Designing an antibody against a winged helix-turn-helix regulator

The target was a bacterial winged helix-turn-helix transcriptional regulator. Its site spanned helices, strands and loops, mixing hydrophobic and polar side chains.

Target sequence: MLDDDPVFKALADPVRRLLLDLLFAQDGRSLGELDAAVNEHTEMTRFGVSKHLRQLENAGLVLTRKRGRTKHHYLNPVPIQQIHQRWIGKYTERAGIASVLLGMKEHLEQSPDEPKRPGHEPKDES

Starting antibody Fv: VH: QVQLVQSGAEVKKPGASVKVSCKASGYTFTSYFMHWVRQAPGQGLEWMGYIDPALGLTNYHQNFKDRVTMTRDTSISTAYMELSRLRSDDTAVYYCARDLDDPFSLYVVDPWGQGTTVTVSS VL: DIVMSQSPSSLSASVGDRVTITCKSSQSDDWSKYLQYFIAWYQQKPGKSPKLLIYWASKRASGVPDRFSGSGSGTDFTLTISSLQPEDFATYYCQQTLIGRTFGQGTKLEIK

Predicted structure:
């Protein structure tokens, strides 16, 4: 329980989530490369980006490797997956169970000409 | 069903370039990274890089960074790998391979294309 | 890049045998505890493209027979075939995807 707090705190910032997405798309980036990519979306100093990367590294979400004087950053999704398996996954399973139950209800109540259109926000309303 | 169908064998001279294609079908082309891996005769597998087909962003292994270009054409669900300034030790089978369909698996690949033999000889 | 070393480089076995192939990282660091989540095993038959067998060190890919199993943690990983079948004669590669995407040198499994 307490071991997950640093991960949740790290994820609670939109710049840090952006950095994770950038590393998902292209890992092995230096601070300079990540700073440039972040500044395509928001104005932030290199010091600010460096601080966010350190917070992600401290939470275990970013791994680093030095090559000479340059540090390269890699995405580590394992802490997120562990939270999914321990906690978030039950909500996904409940959503799947709800979908099965709704399918059974629709089958039992089915009219040949009655279409079901999940094109509006119905999934969370059931 | 997912399929990756690659272009045919190529014979090239040193100094030339080769461009291998990989046509994808059976899935949403832009949803999965496409990797390129090569295998010299009698040798193991060597990762060359990947492309994100949605954005066109690439990540190249440092050994190929200055000679490889990976591109795609989303309108025909096709990825391309071009290797320039060919040397005899570039003789290999070149594979495309798609990211595995598992949301928590990074950079593991399945399925693979059938491979394209590139022979570089004088 | 992390270097992965496979052993043995080749072996001969009979149908029905239990076979074990190992894959070891030469590097060890604080992040080695995550390496198992980035280990995959591939099978390649002569003249064919590789096929994924195992990922996350121990999870079988879809359609892979349960005689194939993977294990390991830290820097040491194994692939086991519990009862060798005629179609299992192939070359096997491990791969790590944690830092870089490097393959082991391969293990050729031949029929005795």

The site included target residues F24 to D27, strand residues L63, R65, R67 and Y74, and a helix carrying P77, V78 and Q81. Numbering runs sequentially along each chain. All structures and binding outcomes here were computer predictions, not measurements.

1. The first mutant combined heavy-chain Y to Q at position 50 with light-chain W to K at position 31 and Y to L at position 34. Heavy-chain Y50 had hydrogen-bonded to the backbone of target A25, while light-chain W31 grazed target L63 and light-chain Y34 lay against L63 and V78. Predicted binding was greatly reduced, and the starting antibody remained the working design. No reliable pose emerged, and the blame could not be assigned to any one lost ring.

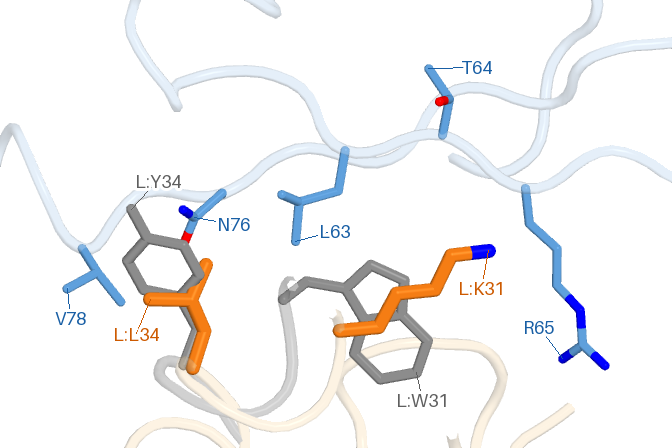
Light-chain Y to L at position 34 and W to K at position 31 near target L63 and V78, with old side chains gray, new ones orange and target residues blue. The close-ups each come from a single predicted structure, whose polar contacts are dashed; the description keeps to bonds found in a majority of the models.

2. Light-chain W31, in marginal contact with target L63, was mutated alone, W to Q. Predicted binding was unchanged, and the mutation was not kept. In a shifted pose, glutamine met L63 and hydrogen-bonded to the target's T64 backbone, but light-chain W56 left target Q81, so gains and losses may have cancelled.

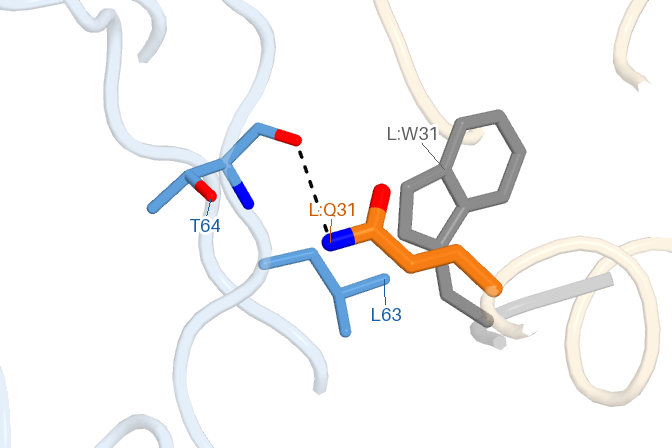
Light-chain W to Q at position 31, with target L63 and T64.

3. Light-chain Y to F at position 34 removed the hydroxyl from a ring resting on target L63 and V78. This mutant ranked worse and could not be placed with confidence. The hydroxyl apparently mattered, although tyrosine's packing contacts did not explain why.

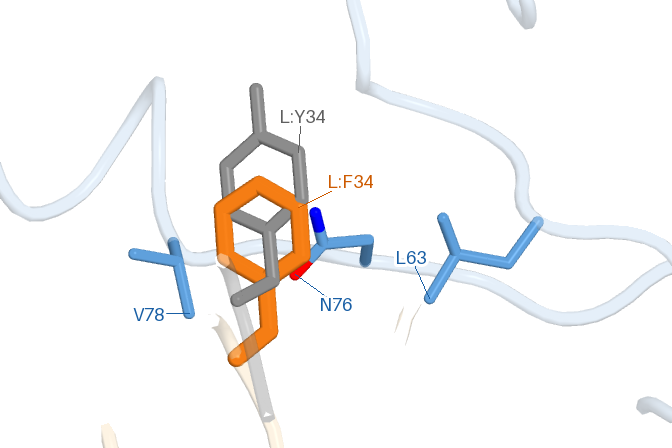
Light-chain Y to F at position 34, with target L63, N76 and V78.

4. Light-chain R to K at position 101 altered the salt-bridge partner of target D27. The mutant ranked about the same, so arginine stayed. Lysine formed the same bridge, suggesting that either positive side chain could serve.

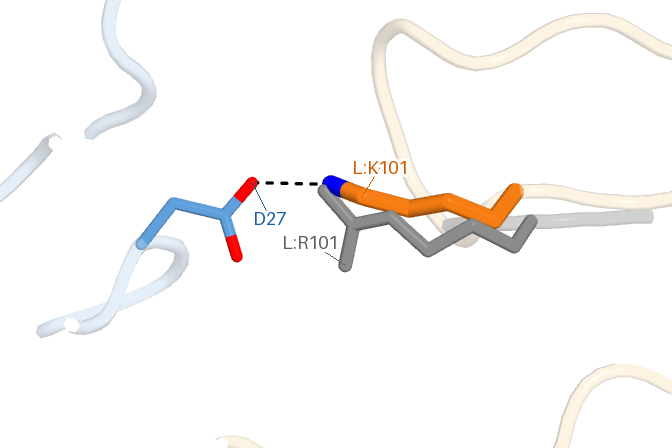
Light-chain R to K at position 101, with target D27.

5. Light-chain Y to A at position 34 replaced the ring against target L63 and V78 with a minimal side chain. This was expected to reduce affinity sharply, and no dependable pose was found. Alanine cost more than phenylalanine had, implying that the ring contributed in addition to the hydroxyl, probably by covering those hydrophobic residues.

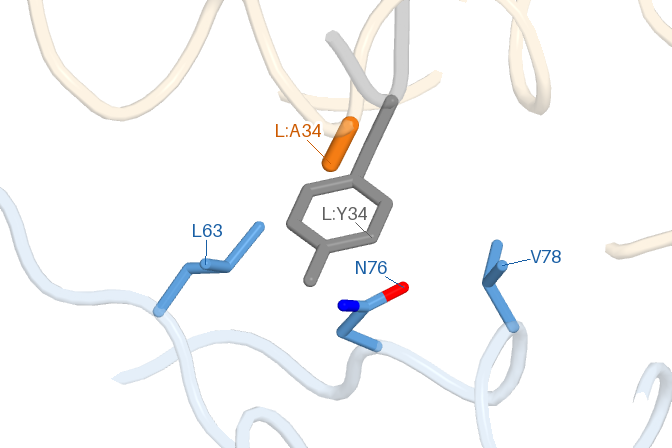
Light-chain Y to A at position 34, with target L63, N76 and V78.

6. Light-chain W to Y at position 31 exchanged the aromatic that brushed target L63. Predicted binding held level, and tryptophan was retained. Like glutamine, tyrosine packed against L63 and hydrogen-bonded to the target's T64 backbone. Such a bond may only repay the cost of displacing water.

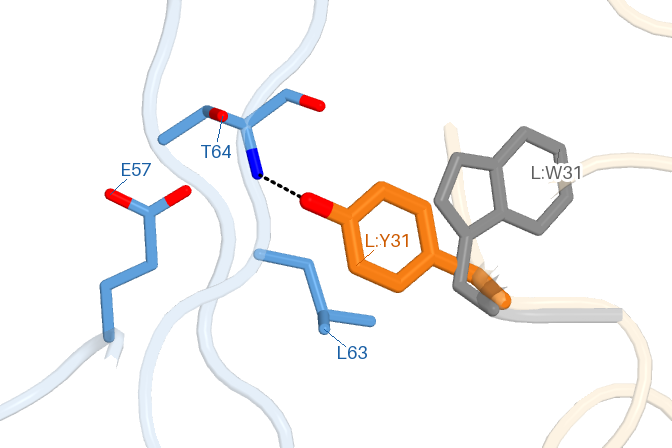
Light-chain W to Y at position 31, with target E57, L63 and T64.

7. Heavy-chain D to Y at position 52 changed a residue with no lasting target contact. The mutant was predicted to bind better and became the working design. Tyrosine settled against target A25, whose small side chain plausibly left room for a ring. Elsewhere, the backbone of heavy-chain P103 gained a hydrogen bond to target Q81, and heavy-chain F104 reached target Q85.

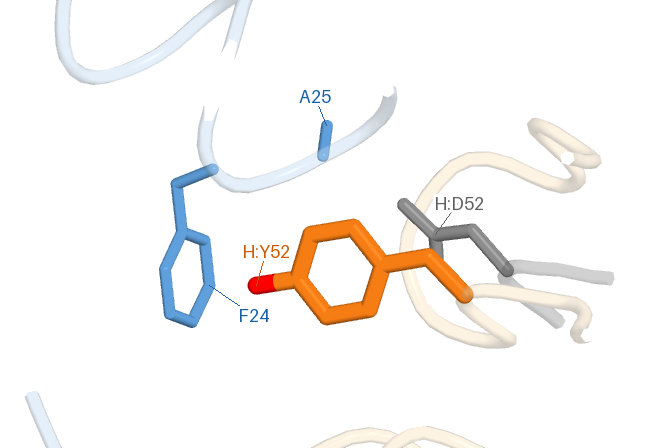
Heavy-chain D to Y at position 52, with target F24 and A25.

8. Heavy-chain F to H at position 33 replaced a ring lying against target F24 and A25. Predicted binding was greatly improved, and H33 joined Y52 in the working design. Histidine still touched F24 and also hydrogen-bonded to the backbones of F24 and A25, which phenylalanine's ring cannot do. A compact polar ring probably suited this mix of hydrophobic surface and accessible backbone. Nearby, heavy-chain Y50 moved its hydrogen bonding from target A25 to D27, and heavy-chain L57 met target Q26.

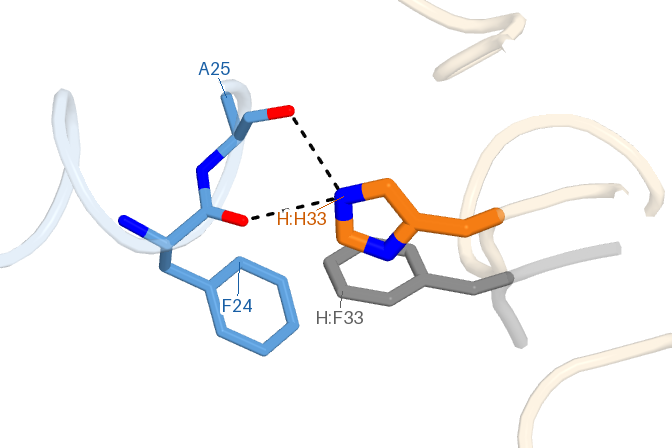
Heavy-chain F to H at position 33, with target F24 and A25.

9. Heavy-chain Y to D at position 50 and Y to F at position 52 accompanied light-chain Y to R at position 37. These tyrosines had contacted target Q26 and D27, F24 and A25, and V78, respectively. The combination ranked worse. The pose moved, but F52 and R37 preserved their packing, and R37 added a hydrogen bond to target Q81. Heavy-chain D50 lost contact and put negative charge near target D27, making it the likeliest cause, though it was not tested alone.

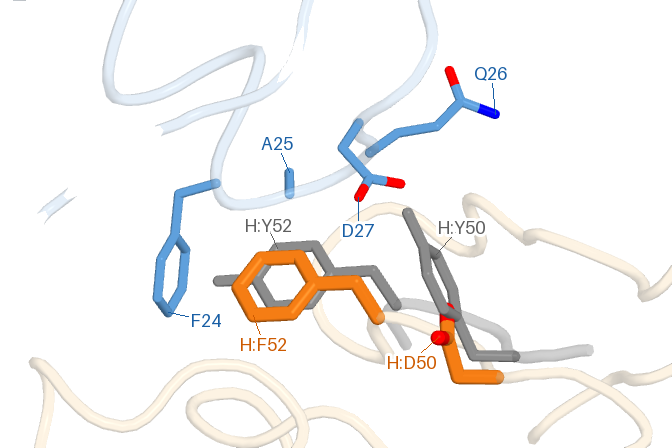
Heavy-chain Y to D at position 50 and Y to F at position 52, with target F24 to D27.

10. The heavy chain received H to Y at position 33, D to S at position 101 and F to G at position 104. H33 had bonded to the target backbone at F24 and A25, D101 had no regular partner, and F104 had leaned on target I80, Q81 and H84. Predicted binding fell steeply. In an altered pose, Y33 touched F24 without those bonds, S101 and G104 made no stable contact, and heavy-chain Y52 and L57 lost their packing. Losses at either 33 or 104 could have been responsible.

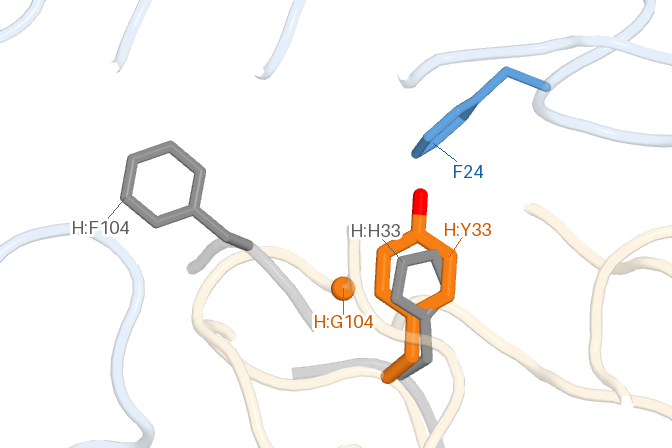
Heavy-chain H to Y at position 33 and F to G at position 104, with target F24.

11. Light-chain D to Y at position 30 replaced an aspartate lacking a consistent target partner. Expected affinity was essentially unchanged, and the working design stood. As the pose shifted, tyrosine packed against target L63 and hydrogen-bonded to E57 and the T64 backbone. These added contacts did not explain the flat result.

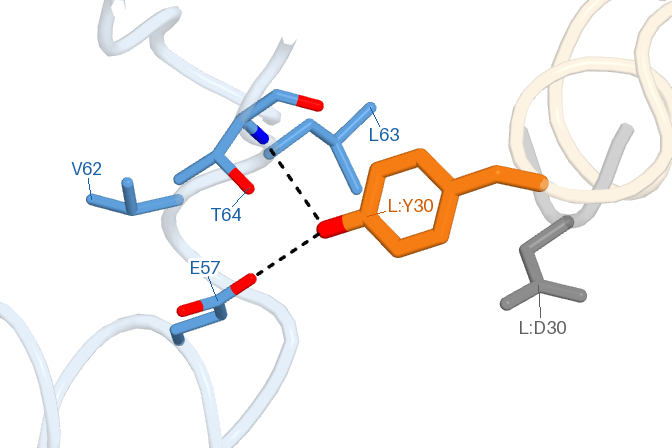
Light-chain D to Y at position 30, with target E57, L63 and T64.

12. Heavy-chain H to Y at position 33 was made alone, changing the residue bonded to the backbones of target F24 and A25. The mutant was predicted to bind far worse, and its pose was uncertain. Tyrosine was probably too long to reproduce histidine's hydrogen-bond geometry.

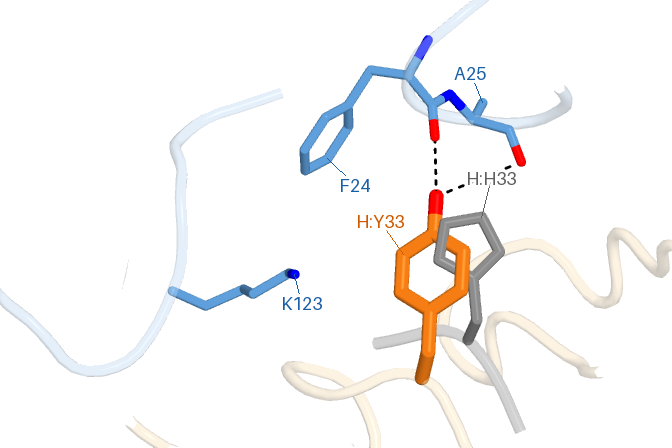
Heavy-chain H to Y at position 33, with target F24 and A25.

13. Heavy-chain D to N at position 102 neutralized a residue without a steady hold on the target. The ranking hardly moved, and aspartate stayed. Asparagine found no partner either, despite a shift in pose, so this charge seemed unimportant.

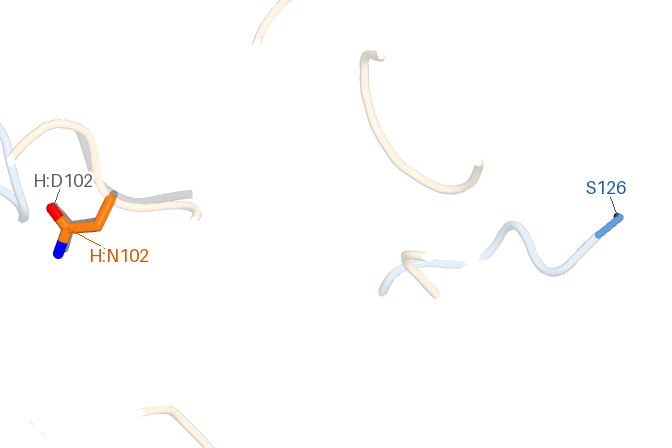
Heavy-chain D to N at position 102, with target S126.

14. Heavy-chain N to F at position 59 and D to N at position 102 came with light-chain R to K at position 101. N59 had hydrogen-bonded to the side chain and backbone of target D27, R101 had paired with its charge, and D102 had been unengaged. Predicted binding was reduced. The pose changed, K101 kept the bridge, N102 remained free, and F59 only skimmed D27. Because the other mutations had been neutral singly, losing N59's hydrogen bonds was the probable cause.

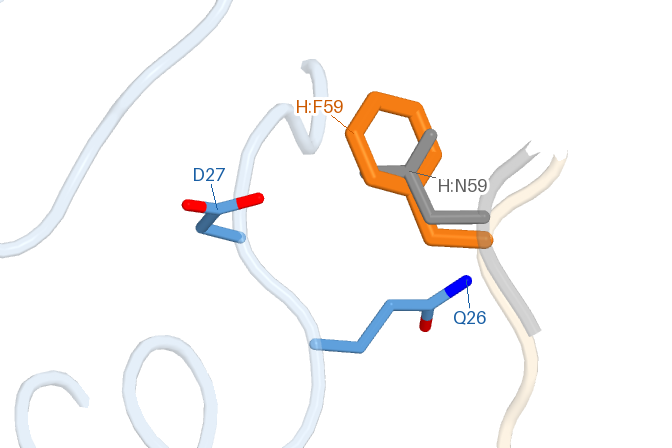
Heavy-chain N to F at position 59, with target Q26 and D27.

15. Light-chain L to F at position 98 enlarged a residue in faint contact with target D27, L63 and Y74. No clear change in affinity was predicted, and leucine remained. Phenylalanine packed more fully against L63 and Y74, suggesting that extra bulk fitted here but offered little.

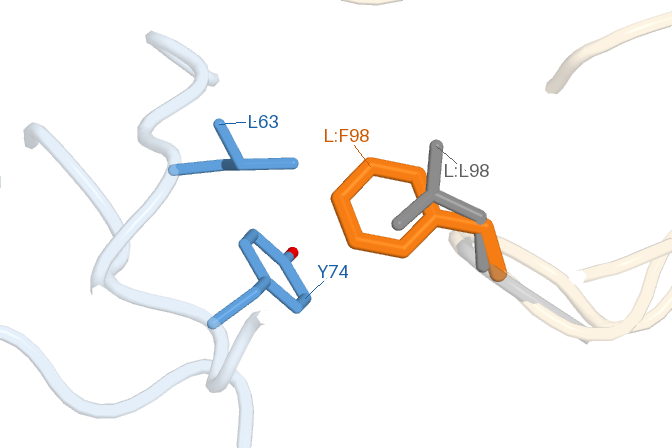
Light-chain L to F at position 98, with target L63 and Y74.

16. Heavy-chain Y to H at position 107 was combined with light-chain D to Y at position 30 and G to D at position 100. Y107 had bonded to the target's F24 backbone and touched D27, whereas neither light-chain residue had a persistent contact. This mutant ranked better, and all three mutations entered the working design. Light-chain D100 formed salt bridges with target R65 and R67, Y30 again engaged target E57, L63 and T64, and H107 kept only slight contact. Since Y30 alone had been neutral, charge pairing by D100 was a plausible explanation, but no mutant isolated it.

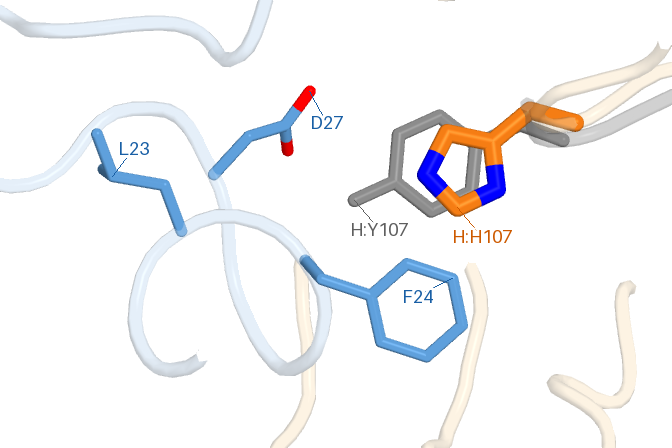
Heavy-chain Y to H at position 107, with target L23, F24 and D27.

17. Heavy-chain H to W at position 33 accompanied light-chain Y to Q at position 34 and I to Q at position 99. On the target, H33 had bonded to F24 and A25, Y34 had covered N76, V78 and P79, and I99 had touched R65 and Y74. A large drop in affinity was predicted. W33 kept the A25 backbone bond but lost that to F24, Q34 traded its former packing for L63 and a bond to N76, and Q99 added a bond to R65. Heavy-chain L106 also left target L75 and P77. Crowding at 33 and loss of the ring at 34 may both have contributed.

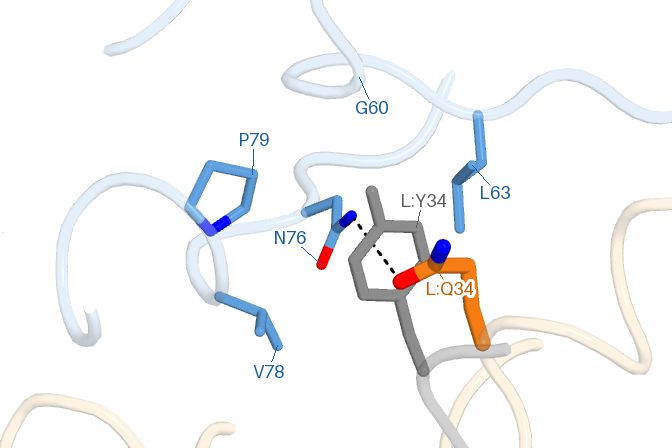
Light-chain Y to Q at position 34, with target L63, N76, V78 and P79.

The best design was mutant 16, which ranked far better than the start and had a confidently modelled interface. It carried heavy-chain H33, Y52 and H107 and light-chain Y30 and D100.

Final sequence: VH: QVQLVQSGAEVKKPGASVKVSCKASGYTFTSYHMHWVRQAPGQGLEWMGYIYPALGLTNYHQNFKDRVTMTRDTSISTAYMELSRLRSDDTAVYYCARDLDDPFSLHVVDPWGQGTTVTVSS VL: DIVMSQSPSSLSASVGDRVTITCKSSQSDYWSKYLQYFIAWYQQKPGKSPKLLIYWASKRASGVPDRFSGSGSGTDFTLTISSLQPEDFATYYCQQTLIDRTFGQGTKLEIK

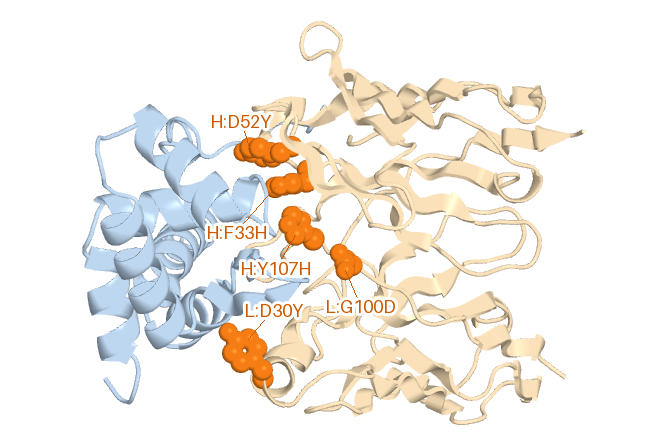
The final complex, with the target pale blue, the antibody pale orange and side chains differing from the start as orange spheres.

Around target F24 to D27, the predictions favored a compact hydrogen-bonding histidine at heavy-chain 33, an aromatic ring at 52, and the polar groups of Y50 and N59, with a positive residue at light-chain 101 facing D27. The target helix from P77 onward was covered by hydrophobic and aromatic side chains: heavy-chain F104 and L106, and light-chain Y34, Y37, F38 and W56. An acid at light-chain 100 appeared to suit target R65 and R67, though only in a combined mutant. The predictions argued against larger rings at heavy-chain 33, against trimming light-chain Y34 even by its hydroxyl, and, less directly, against replacing heavy-chain Y50 or N59. Extra contacts near target L63, from light-chain 30, 31 or 98, brought no predicted gain by themselves.